# Reading an antibody–toxin interface through its substitutions

Our target was a toxin from Gammaproteobacteria: MSVTPFIRPLARQDMLDIWQYTCDKWGRRQADRYLRELAEKLSVLAGMPELGRAADYIFSGLRVYHFRHHIVLYQITATHIDIIRVLHERMDVTQHPLS

Our starting binder was an antibody Fv: VH: EVQLVQSGAEVKKPGSSVKVSCKASGGIFSPAEFSWVRQAPGQGLEWMGGINLAFDTTNYAQKFQGRVTITADESTSTAYMELSSLRSEDTAVYYCARLDLFDLDDDDVSWGQGTLVTVSS VL: NFMLTQPHSVSESPGKTVTISCTRSSGYIVLNSVYWYQQRPGSAPTTVIYRDEYRSSGVPDRFSGSIDSSSNSASLTISGLKTEDEADYYCQSYDSSRGATVFGGGTKLTVL

Predicted structure:
């Protein structure tokens, strides 16, 4: 299993949005720190994919991992994990595309 | 740790309005969510609405839509809840609660001490 | 719209363990964090568990929170029960589709 997660395009945009919002509110240093911590957790998750909770009843093969007040939606493949979305827990998952 | 201090108890007549304040201290006022929760005598906790300062949204429980207004003043670190057209069944203790949505403070939810509002003729 | 269902009351003897359940009626409990509050008579609620499993400052380690995805529920477990644990306990989560905070109906814990 690769320790490098695959970040899908929508999840990449989510992470950019988190960086931008955090930068606008608290400046670049805080935004860089928050994203660095998130990226480190995604690498940990890639090495231990079972850390997230199974959520097959939402979408077959879906797993959910909480990073602070954000939720990481991902799937486990034979060779790596796919990061589908990174959403704030206040956001409605059903209003956001998963693919 | 953020502490919340609410305004004092009030006695109101039916048909009037009440405005309860909730002053936050000991932390960063935003980015937070402030919720207003009431508890009638012998009853459970009932969410009335909340203001999300991180995403600049305000939401109200359907039951209170049109009677409740929730605002915040960042310059005084104070959230407000105003309930209009008061009835006797609005007699309750009104609480504010604060959650840090970005983990800049303690992740804990802070509760105010509560404000008793009595509605009687 | 979903509800959080708790037992109305639970009781157990000092030194024993009690578990208070909190079941989400629809949607997925794993998507929104669960909080647990303790309320003694005449007092404001206080937080005992935040974000599913973390104890608030000053809360004894005999309090724990957990999530069961398969039953769509959260649990508050109190081991080594003490008489001071007698209180009402509320679970709370968030309904993202309405932007609403949802409370369970509360559970009265009696320590015999």
């Amino acid at each position: 299993m690769s320790v490098t997660p695959f970040i899908r395009p929508l999840a990449r945009q989510d992470m950019l949005d988190i960086w931008q919002y955090t930068c606008d509110k608290w400046g670049r240093r805080q935004a860089d720190r928050y994203l660095r911590e998130l990226a480190e957790k995604l690498s940990v998750l890639a090495g231990m994919p079972e850390l997230g909770r199974a959520a097959d009843y939402i979408f077959s093969g879906l797993r959910v991992y909480h990073f602070r007040h954000h939720i990481v939606l991902y799937q486990i493949t034979a060779t790596h994990i796919d990061i589908i979305r990174v959403l704030h827990e206040r956001m409605d998952v059903t209003q956001h595309p998963l693919s | 740790e953020v502490q919340l201090v609410q305004s004092g108890a009030e006695v109101k007549k039916p048909g009037s309005s009440v405005k309860v304040s909730c002053k936050a201290s000991g932390g960063i006022f935003s980015p937070a969510e402030f919720s207003w929760v009431r508890q009638a005598p012998g009853q459970g906790l009932e969410w009335m609405g909340g203001i999300n300062l991180a995403f600049d949204t305000t939401n109200y429980a359907q039951k209170f839509q049109g009677r409740v207004t929730i605002t915040a003043d960042e310059s005084t670190s104070t959230a407000y809840m105003e309930l209009s057209s008061l009835r006797s069944e609005d007699t309750a203790v009104y609480y504010c609660a604060r959650l840090d949505l970005f983990d800049l403070d303690d992740d804990d939810v802070s509760w105010g001490q509560g404000t008793l509002v009595t509605v009687s003729s | 719209n979903f509800m959080l269902t708790q037992p109305h009351s639970v009781s157990e003897s000092p030194g024993k363990t009690v578990t208070i359940s909190c079941t989400r009626s629809s949607g997925y409990i794993v998507l929104n964090s669960v909080y647990w509050y303790q309320q003694r008579p005449g007092s404001a609620p206080t937080t005992v568990i935040y974000r599913d499993e973390y104890r608030s400052s000053g809360v004894p380690d005999r309090f724990s929170g957990s999530i069961d995805s398969s039953s769509n529920s959260a649990s508050l477990t109190i081991s080594g029960l003490k008489t001071e644990d007698e209180a009402d306990y509320y679970c709370q989560s968030y309904d993202s589709s309405r932007g609403a905070t949802v409370f369970g109906g509360g559970t009265k814990l009696t320590v015999l």

The site ran from a helical patch around Y21 and W26, past H69, H88, E89 and R90, to a loop carrying R53, Y57 and I58. Broadly, the heavy chain covered the helical end and the light chain the other. Antibody residues are labelled heavy or light, and unlabelled residues are the toxin's. Numbering is sequential along each chain.

Every structure and outcome here came from a predictive model rather than a measurement, so real binding may differ. Each mutant was made from, and compared with, the best design so far, which I'll call the incumbent.

## 1. Light S33K/S96W

We began with light S33K/S96W, which ranked far worse than the starting design. Light S33 had hydrogen-bonded to E89, while light S96 had bonded to the M91 backbone and rested against D92. The mutant could not be placed reliably on the toxin. Lysine near a glutamate sounds attractive, but either large replacement may have crowded a space that suited serine.

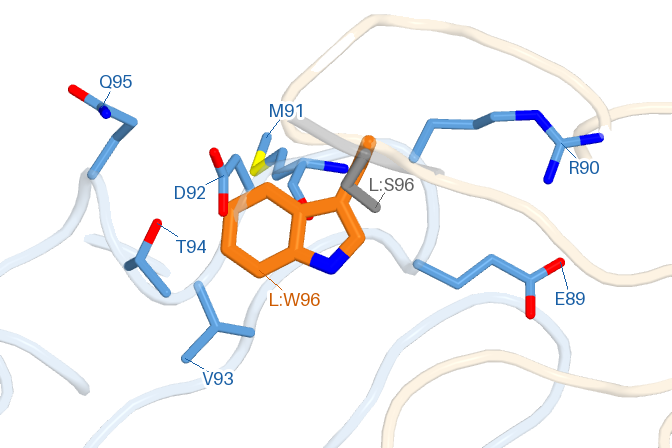
Light S96W, with the mutant laid onto the earlier pose near M91 and D92, shows the old side chain in gray, the new in orange and toxin residues in blue. Dashes in these pictures mark polar contacts in a single prediction; the text follows the consensus of the predictions, so the two can differ.

## 2. Heavy L53Q/light Y94T

Heavy L53Q/light Y94T also ranked far worse. Heavy L53 had only grazed K25, whereas light Y94 had lain against R90. An aromatic ring offers arginine a broad face that threonine lacks, so I suspect the light substitution. With no trustworthy structure for the mutant, that remained an inference.

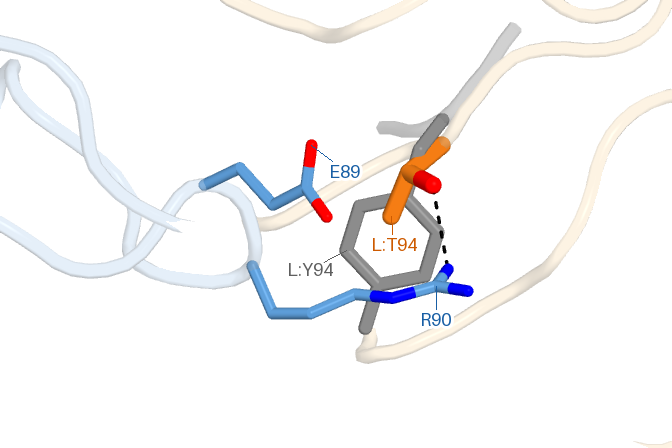
Light Y94T is shown beside E89 and R90.

## 3. Heavy L104I/light L31I

Heavy L104I/light L31I ranked about level, and the starting design stayed. Heavy L104 had lacked a consistent partner, but the isoleucine met Q30, R33, Y34, E37 and R68, adding a backbone hydrogen bond to R68. Light I31 kept I58 and lost V93, while light N32 and S33 lost their bonds to E89. Gains on one chain may have offset losses on the other.

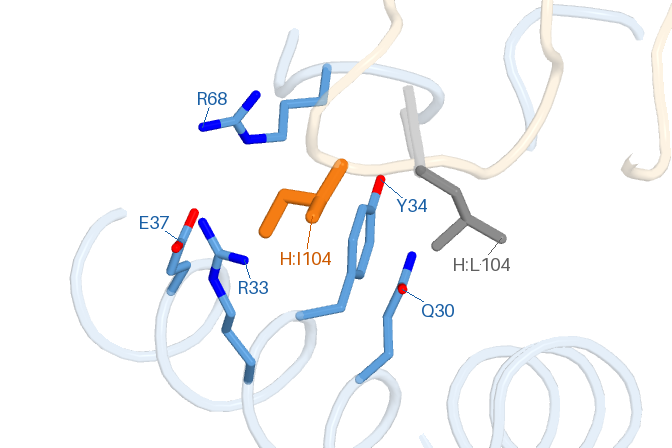
Heavy L104I appears among Q30, R33, Y34, E37 and R68, with the old binder laid onto the new pose.

## 4. Heavy D100S/light S96A

Heavy D100S/light S96A ranked better and became the incumbent. Heavy D100's backbone hydrogen bond to H69 gave way to a faint touch, and light A96 stayed against D92 without the serine's bond to M91.

So the substituted positions themselves lost contacts. Nearby, though, heavy D103 gained a backbone bond to H69, and light R51 bonded to H69 and the R68 backbone. Perhaps smaller side chains let the loops settle differently, but neither substitution could be credited alone.

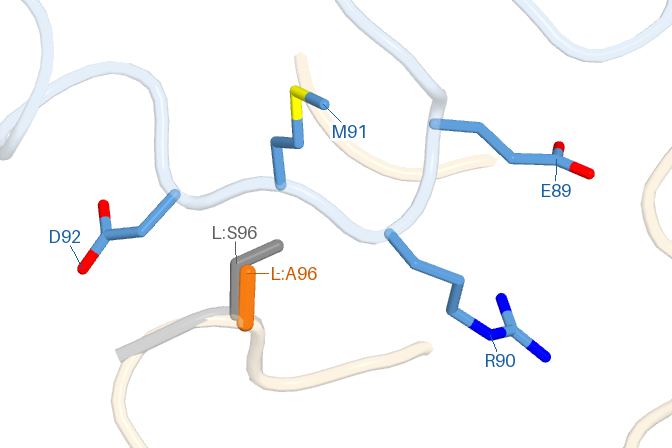
Light S96A is shown with E89, R90, M91 and D92.

## 5. Light V30Y/S97K

Against that new incumbent, light V30Y/S97K ranked worse. Light Y30 still leaned on R53 but lacked the valine's backbone hydrogen bond to H66, and light Y28 and L31 came away from I58. Light K97, like the serine before it, only skimmed the toxin near D92. The bulky tyrosine may have displaced light CDR1.

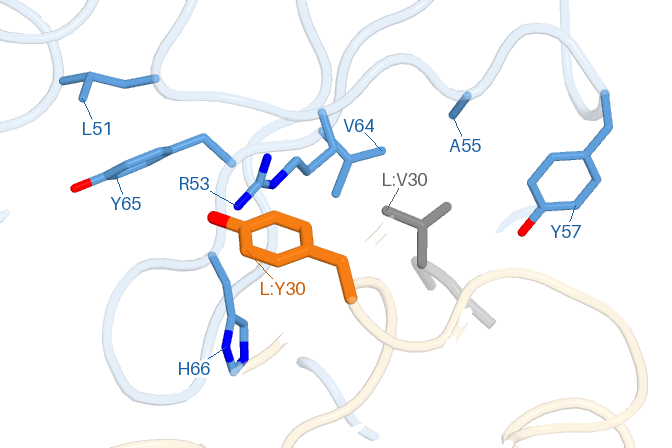
Light V30Y is drawn near R53, Y57, V64 and H66.

## 6. Light Y28F/R51D

Next came light Y28F/R51D, which ranked worse. Light F28 kept the tyrosine's packing against Y57 and I58. Light R51, however, had formed a salt bridge with E89 and hydrogen bonds to H69 and the R68 backbone, whereas aspartate merely brushed H66 and R68. Trading a long, positive hydrogen-bond donor for a short acid seemed the likelier cost.

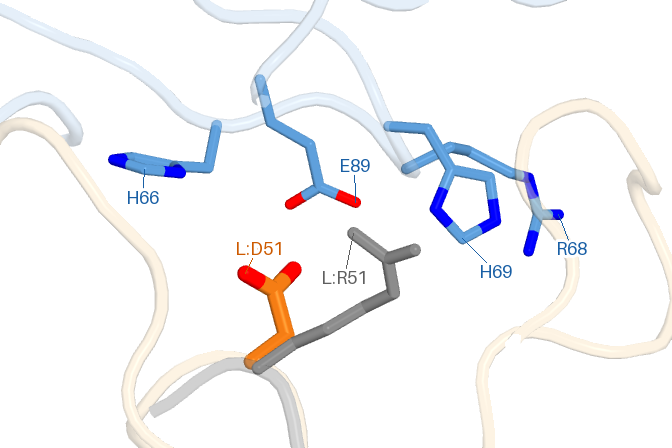
Light R51D appears with H66, R68, H69 and E89.

## 7. Heavy D105W/light Y28S

The mutant carrying heavy D105W/light Y28S ranked worse too. Heavy D105 had paired its charge with R33, while the neutral tryptophan lay against Q30 instead. Light Y28 had spanned Y57 and I58, but serine reached only Y57. Light R51 also lost its links to H69 and E89. The missing charge, the smaller hydrophobic surface or both could have been responsible.

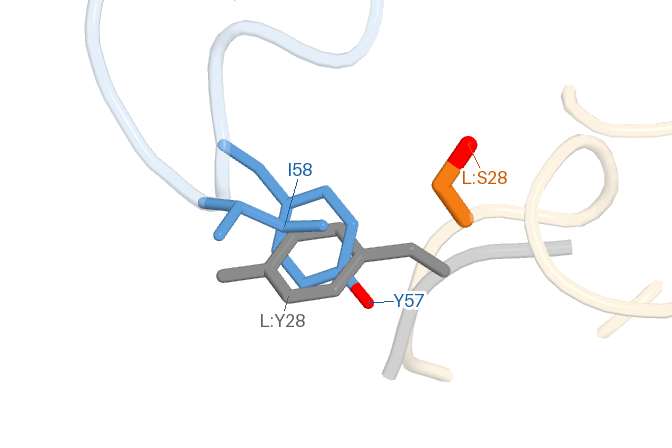
Light Y28S is shown beside Y57 and I58.

## 8. Heavy F102V/light Y94W

With heavy F102V/light Y94W, the design ranked worse. Heavy F102 had nestled among the rings of Y21, W26, H70 and H88. Valine reached only W26, and its neighbour, heavy L101, lost its hold on H88. Light W94 preserved the packing against R90 and added a bond to its backbone, so the shortened heavy side chain looked the more probable cause.

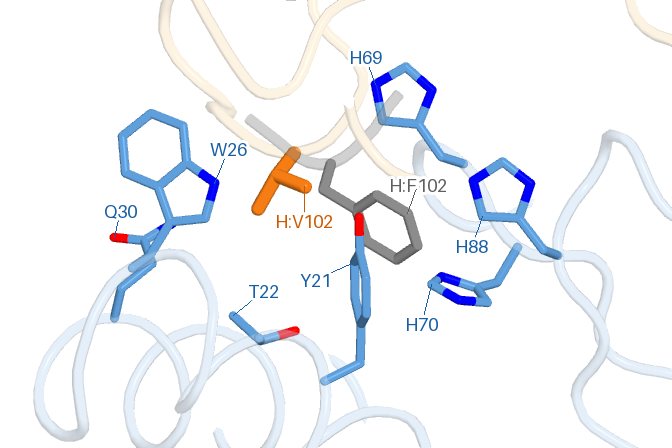
Heavy F102V is drawn among Y21, W26, H70 and H88.

## 9. Heavy A54Y/light G99R

Heavy A54Y/light G99R ranked better, and both substitutions were carried forward. Heavy Y54 exchanged the alanine's backbone hydrogen bond to Y21 for packing against Y21 and H88. Heavy F55 gained R90, and heavy F102 left H88 while picking up T22 and Y34.

Light position 99 made no lasting contact before or after. It is tempting to credit the new ring in an aromatic patch, but the arginine could have acted indirectly, through charge or loop shape.

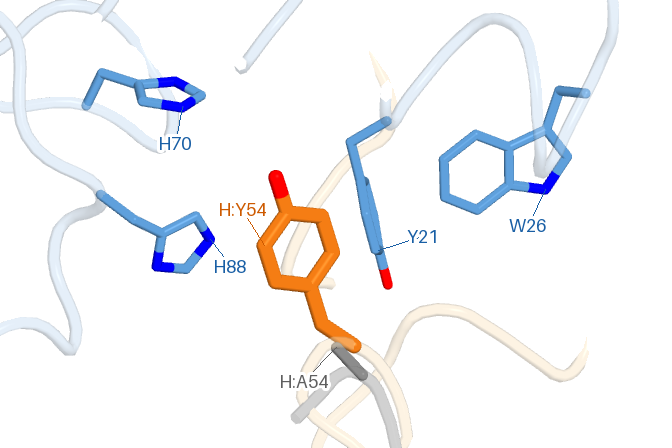
Heavy A54Y appears with Y21, W26, H70 and H88.

## 10. Heavy E33I/light R51N

Heavy E33I/light R51N ranked far worse than the new incumbent. Heavy E33 had formed a salt bridge with R90, and light R51 with the adjacent E89, besides bonding to R68 and H69. No dependable complex emerged for the mutant. Removing the complementary charges together plausibly undermined the centre of the site, though their shares could not be separated.

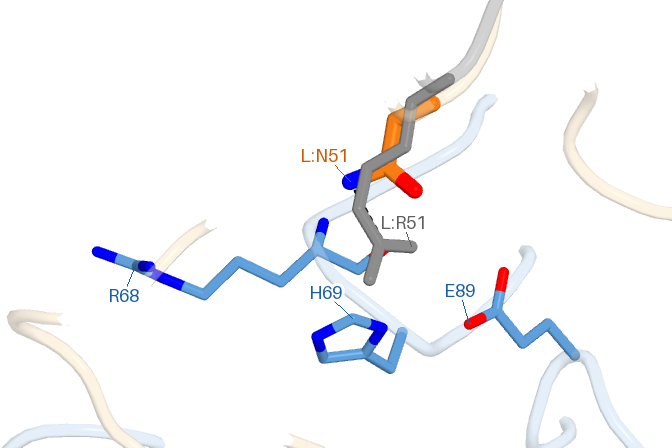
Light R51N is shown near R68, H69 and E89.

## 11. Heavy F102N/L104D

The pair heavy F102N/L104D ranked worse. Heavy F102 had contacted T22, W26, Y34, H69 and H70, and heavy L104 had by now settled against R33 and Y34, with a backbone bond to R68. Their replacements hardly reached the toxin, and the aspartate formed no salt bridge despite nearby arginines. Heavy L101 again lost H88. These short polar side chains apparently could not fill the space.

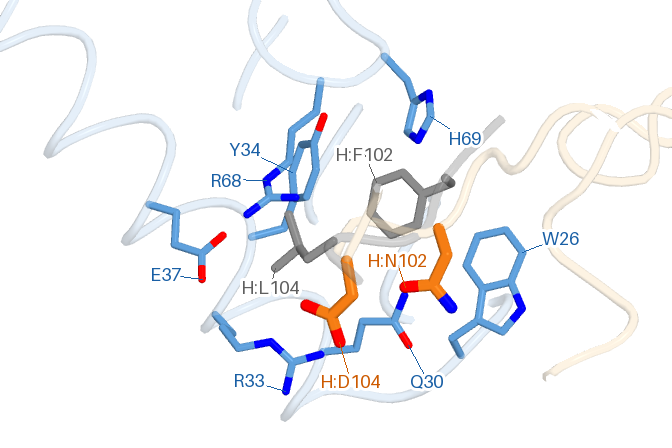
Heavy F102N/L104D is drawn with W26, R33, Y34, R68 and H69.

## 12. Heavy F102Q/light D52Q

Heavy F102Q/light D52Q ranked about the same, leaving the incumbent in place. Heavy Q102 retained packing against W26 and Y34 and hydrogen-bonded to T22. Glutamine is longer than valine or asparagine, which suggested that reach mattered more here than a ring as such. Light Q52 gave up the aspartate's salt bridge with R53, possibly offset by light N32 and S33 regaining their bonds to E89.

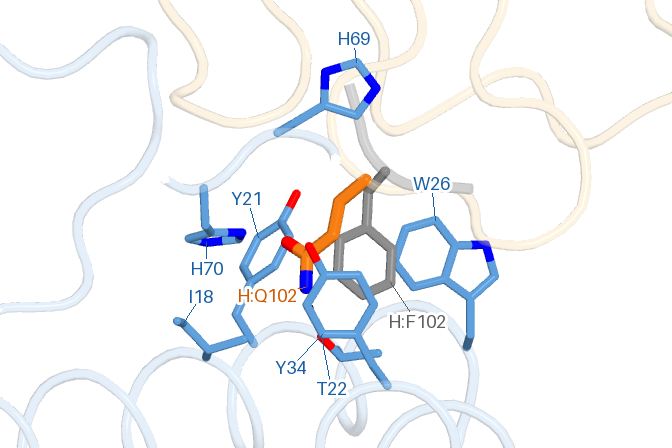
Heavy F102Q appears among T22, W26, Y34 and H70.

## 13. Light R51D/S97H

Light R51D/S97H ranked worse. Light H97 made a hydrogen bond to D92, which the serine had scarcely touched. But light D51 lost the arginine's bonds to R68 and H69, and put a negative charge close to E89, its former salt-bridge partner. Aspartate had now fared worse with two different companions, strengthening the case against an acid here.

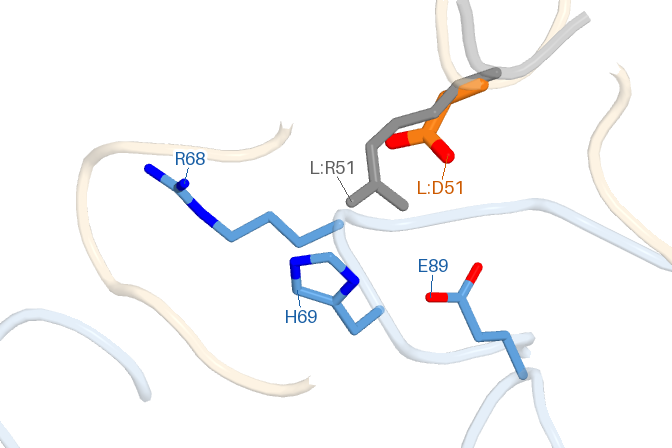
Light R51D is shown beside R68, H69 and E89.

## 14. Light V30N/D52Y

The ranking was essentially unchanged by light V30N/D52Y, so neither substitution was kept. Unlike the earlier tyrosine, light N30 preserved both the packing against R53 and the backbone bond to H66, consistent with a preference for modest size. Light Y52 left R53 and lay against H66. Once again, the light D52 salt bridge appeared replaceable.

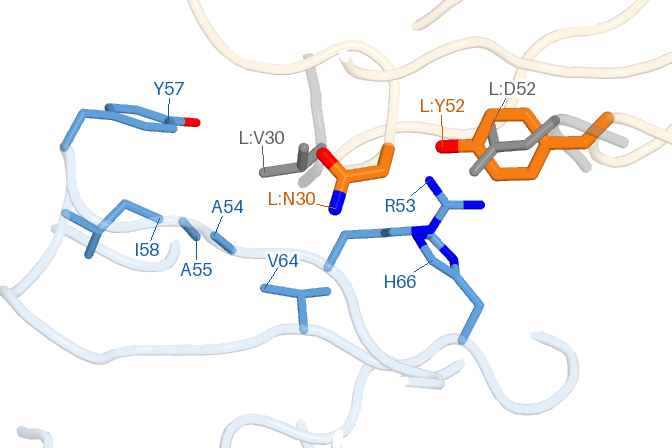
Light V30N/D52Y is drawn near R53, Y57, V64 and H66.

## 15. Heavy P31S/Y54A

Heavy P31S/Y54A ranked better and took over as incumbent. Heavy S31 rested against W26, as the proline had. The restored heavy A54 gave up the tyrosine's packing against Y21 and H88, recovered its backbone bond to Y21 and also met W26. Heavy L53 gained a backbone bond to K25, and heavy F102 returned to H88.

Removing proline may have let the loops fit more closely around W26, although that substitution was never tested alone. The tyrosine, part of an earlier improvement, was evidently dispensable in this setting.

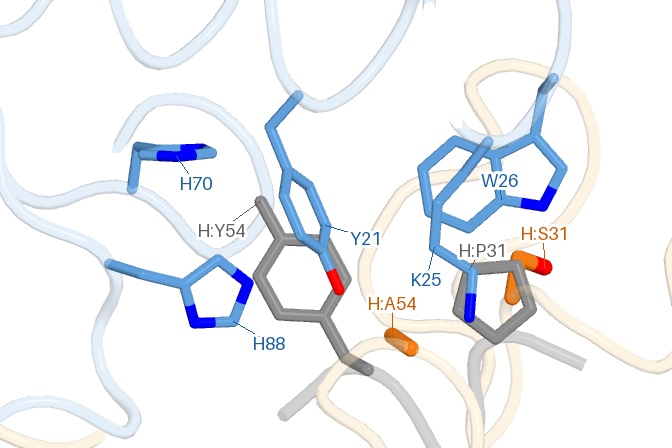
Heavy P31S/Y54A appears with Y21, K25, W26, H70 and H88.

## The resulting design

That mutant was the overall best, with a confidently predicted interface, and it ranked far better than the start. It carried heavy P31S/D100S and light S96A/G99R.

Here is its sequence: VH: EVQLVQSGAEVKKPGSSVKVSCKASGGIFSSAEFSWVRQAPGQGLEWMGGINLAFDTTNYAQKFQGRVTITADESTSTAYMELSSLRSEDTAVYYCARLSLFDLDDDDVSWGQGTLVTVSS VL: NFMLTQPHSVSESPGKTVTISCTRSSGYIVLNSVYWYQQRPGSAPTTVIYRDEYRSSGVPDRFSGSIDSSSNSASLTISGLKTEDEADYYCQSYDASRRATVFGGGTKLTVL

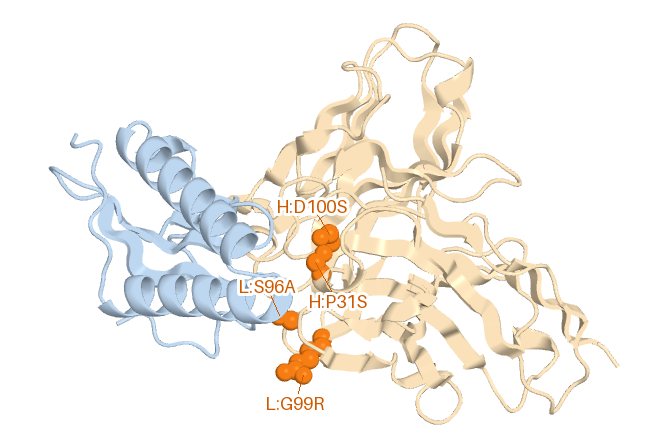
The whole final complex shows the toxin in pale blue, the antibody in pale orange and the side chains that differ from the start as orange spheres.

## What this toxin wanted from a binder

So what should you take away, remembering that substitutions always came in pairs? At the centre, the predictions favored complementary charges and a flat face: an acid at heavy 33 and an aromatic ring at light 94 for R90, and arginine at light 51 near H69 and E89. That arginine's partners varied, and in the final model it lay against R68 and H69 without the salt bridge.

At the helical end, they favored enough reach at heavy 102 to fill the space beside W26, with phenylalanine retained and glutamine tolerated. Heavy L101 held H88, while leucine or isoleucine at heavy 104 and an acid at heavy 105 suited the surface around R33. At the other end, they favored a ring at light 28 over Y57 and I58, and a compact residue at light 30, while light 52 was permissive. The best design had small residues at heavy 31, 54 and 100 and at light 33 and 96.

The choices to avoid, on these predictions, were an acid at light 51, short side chains at heavy 102, added bulk at light 30 or at light 33 and 96 together, and stripping away the partners of E89 and R90.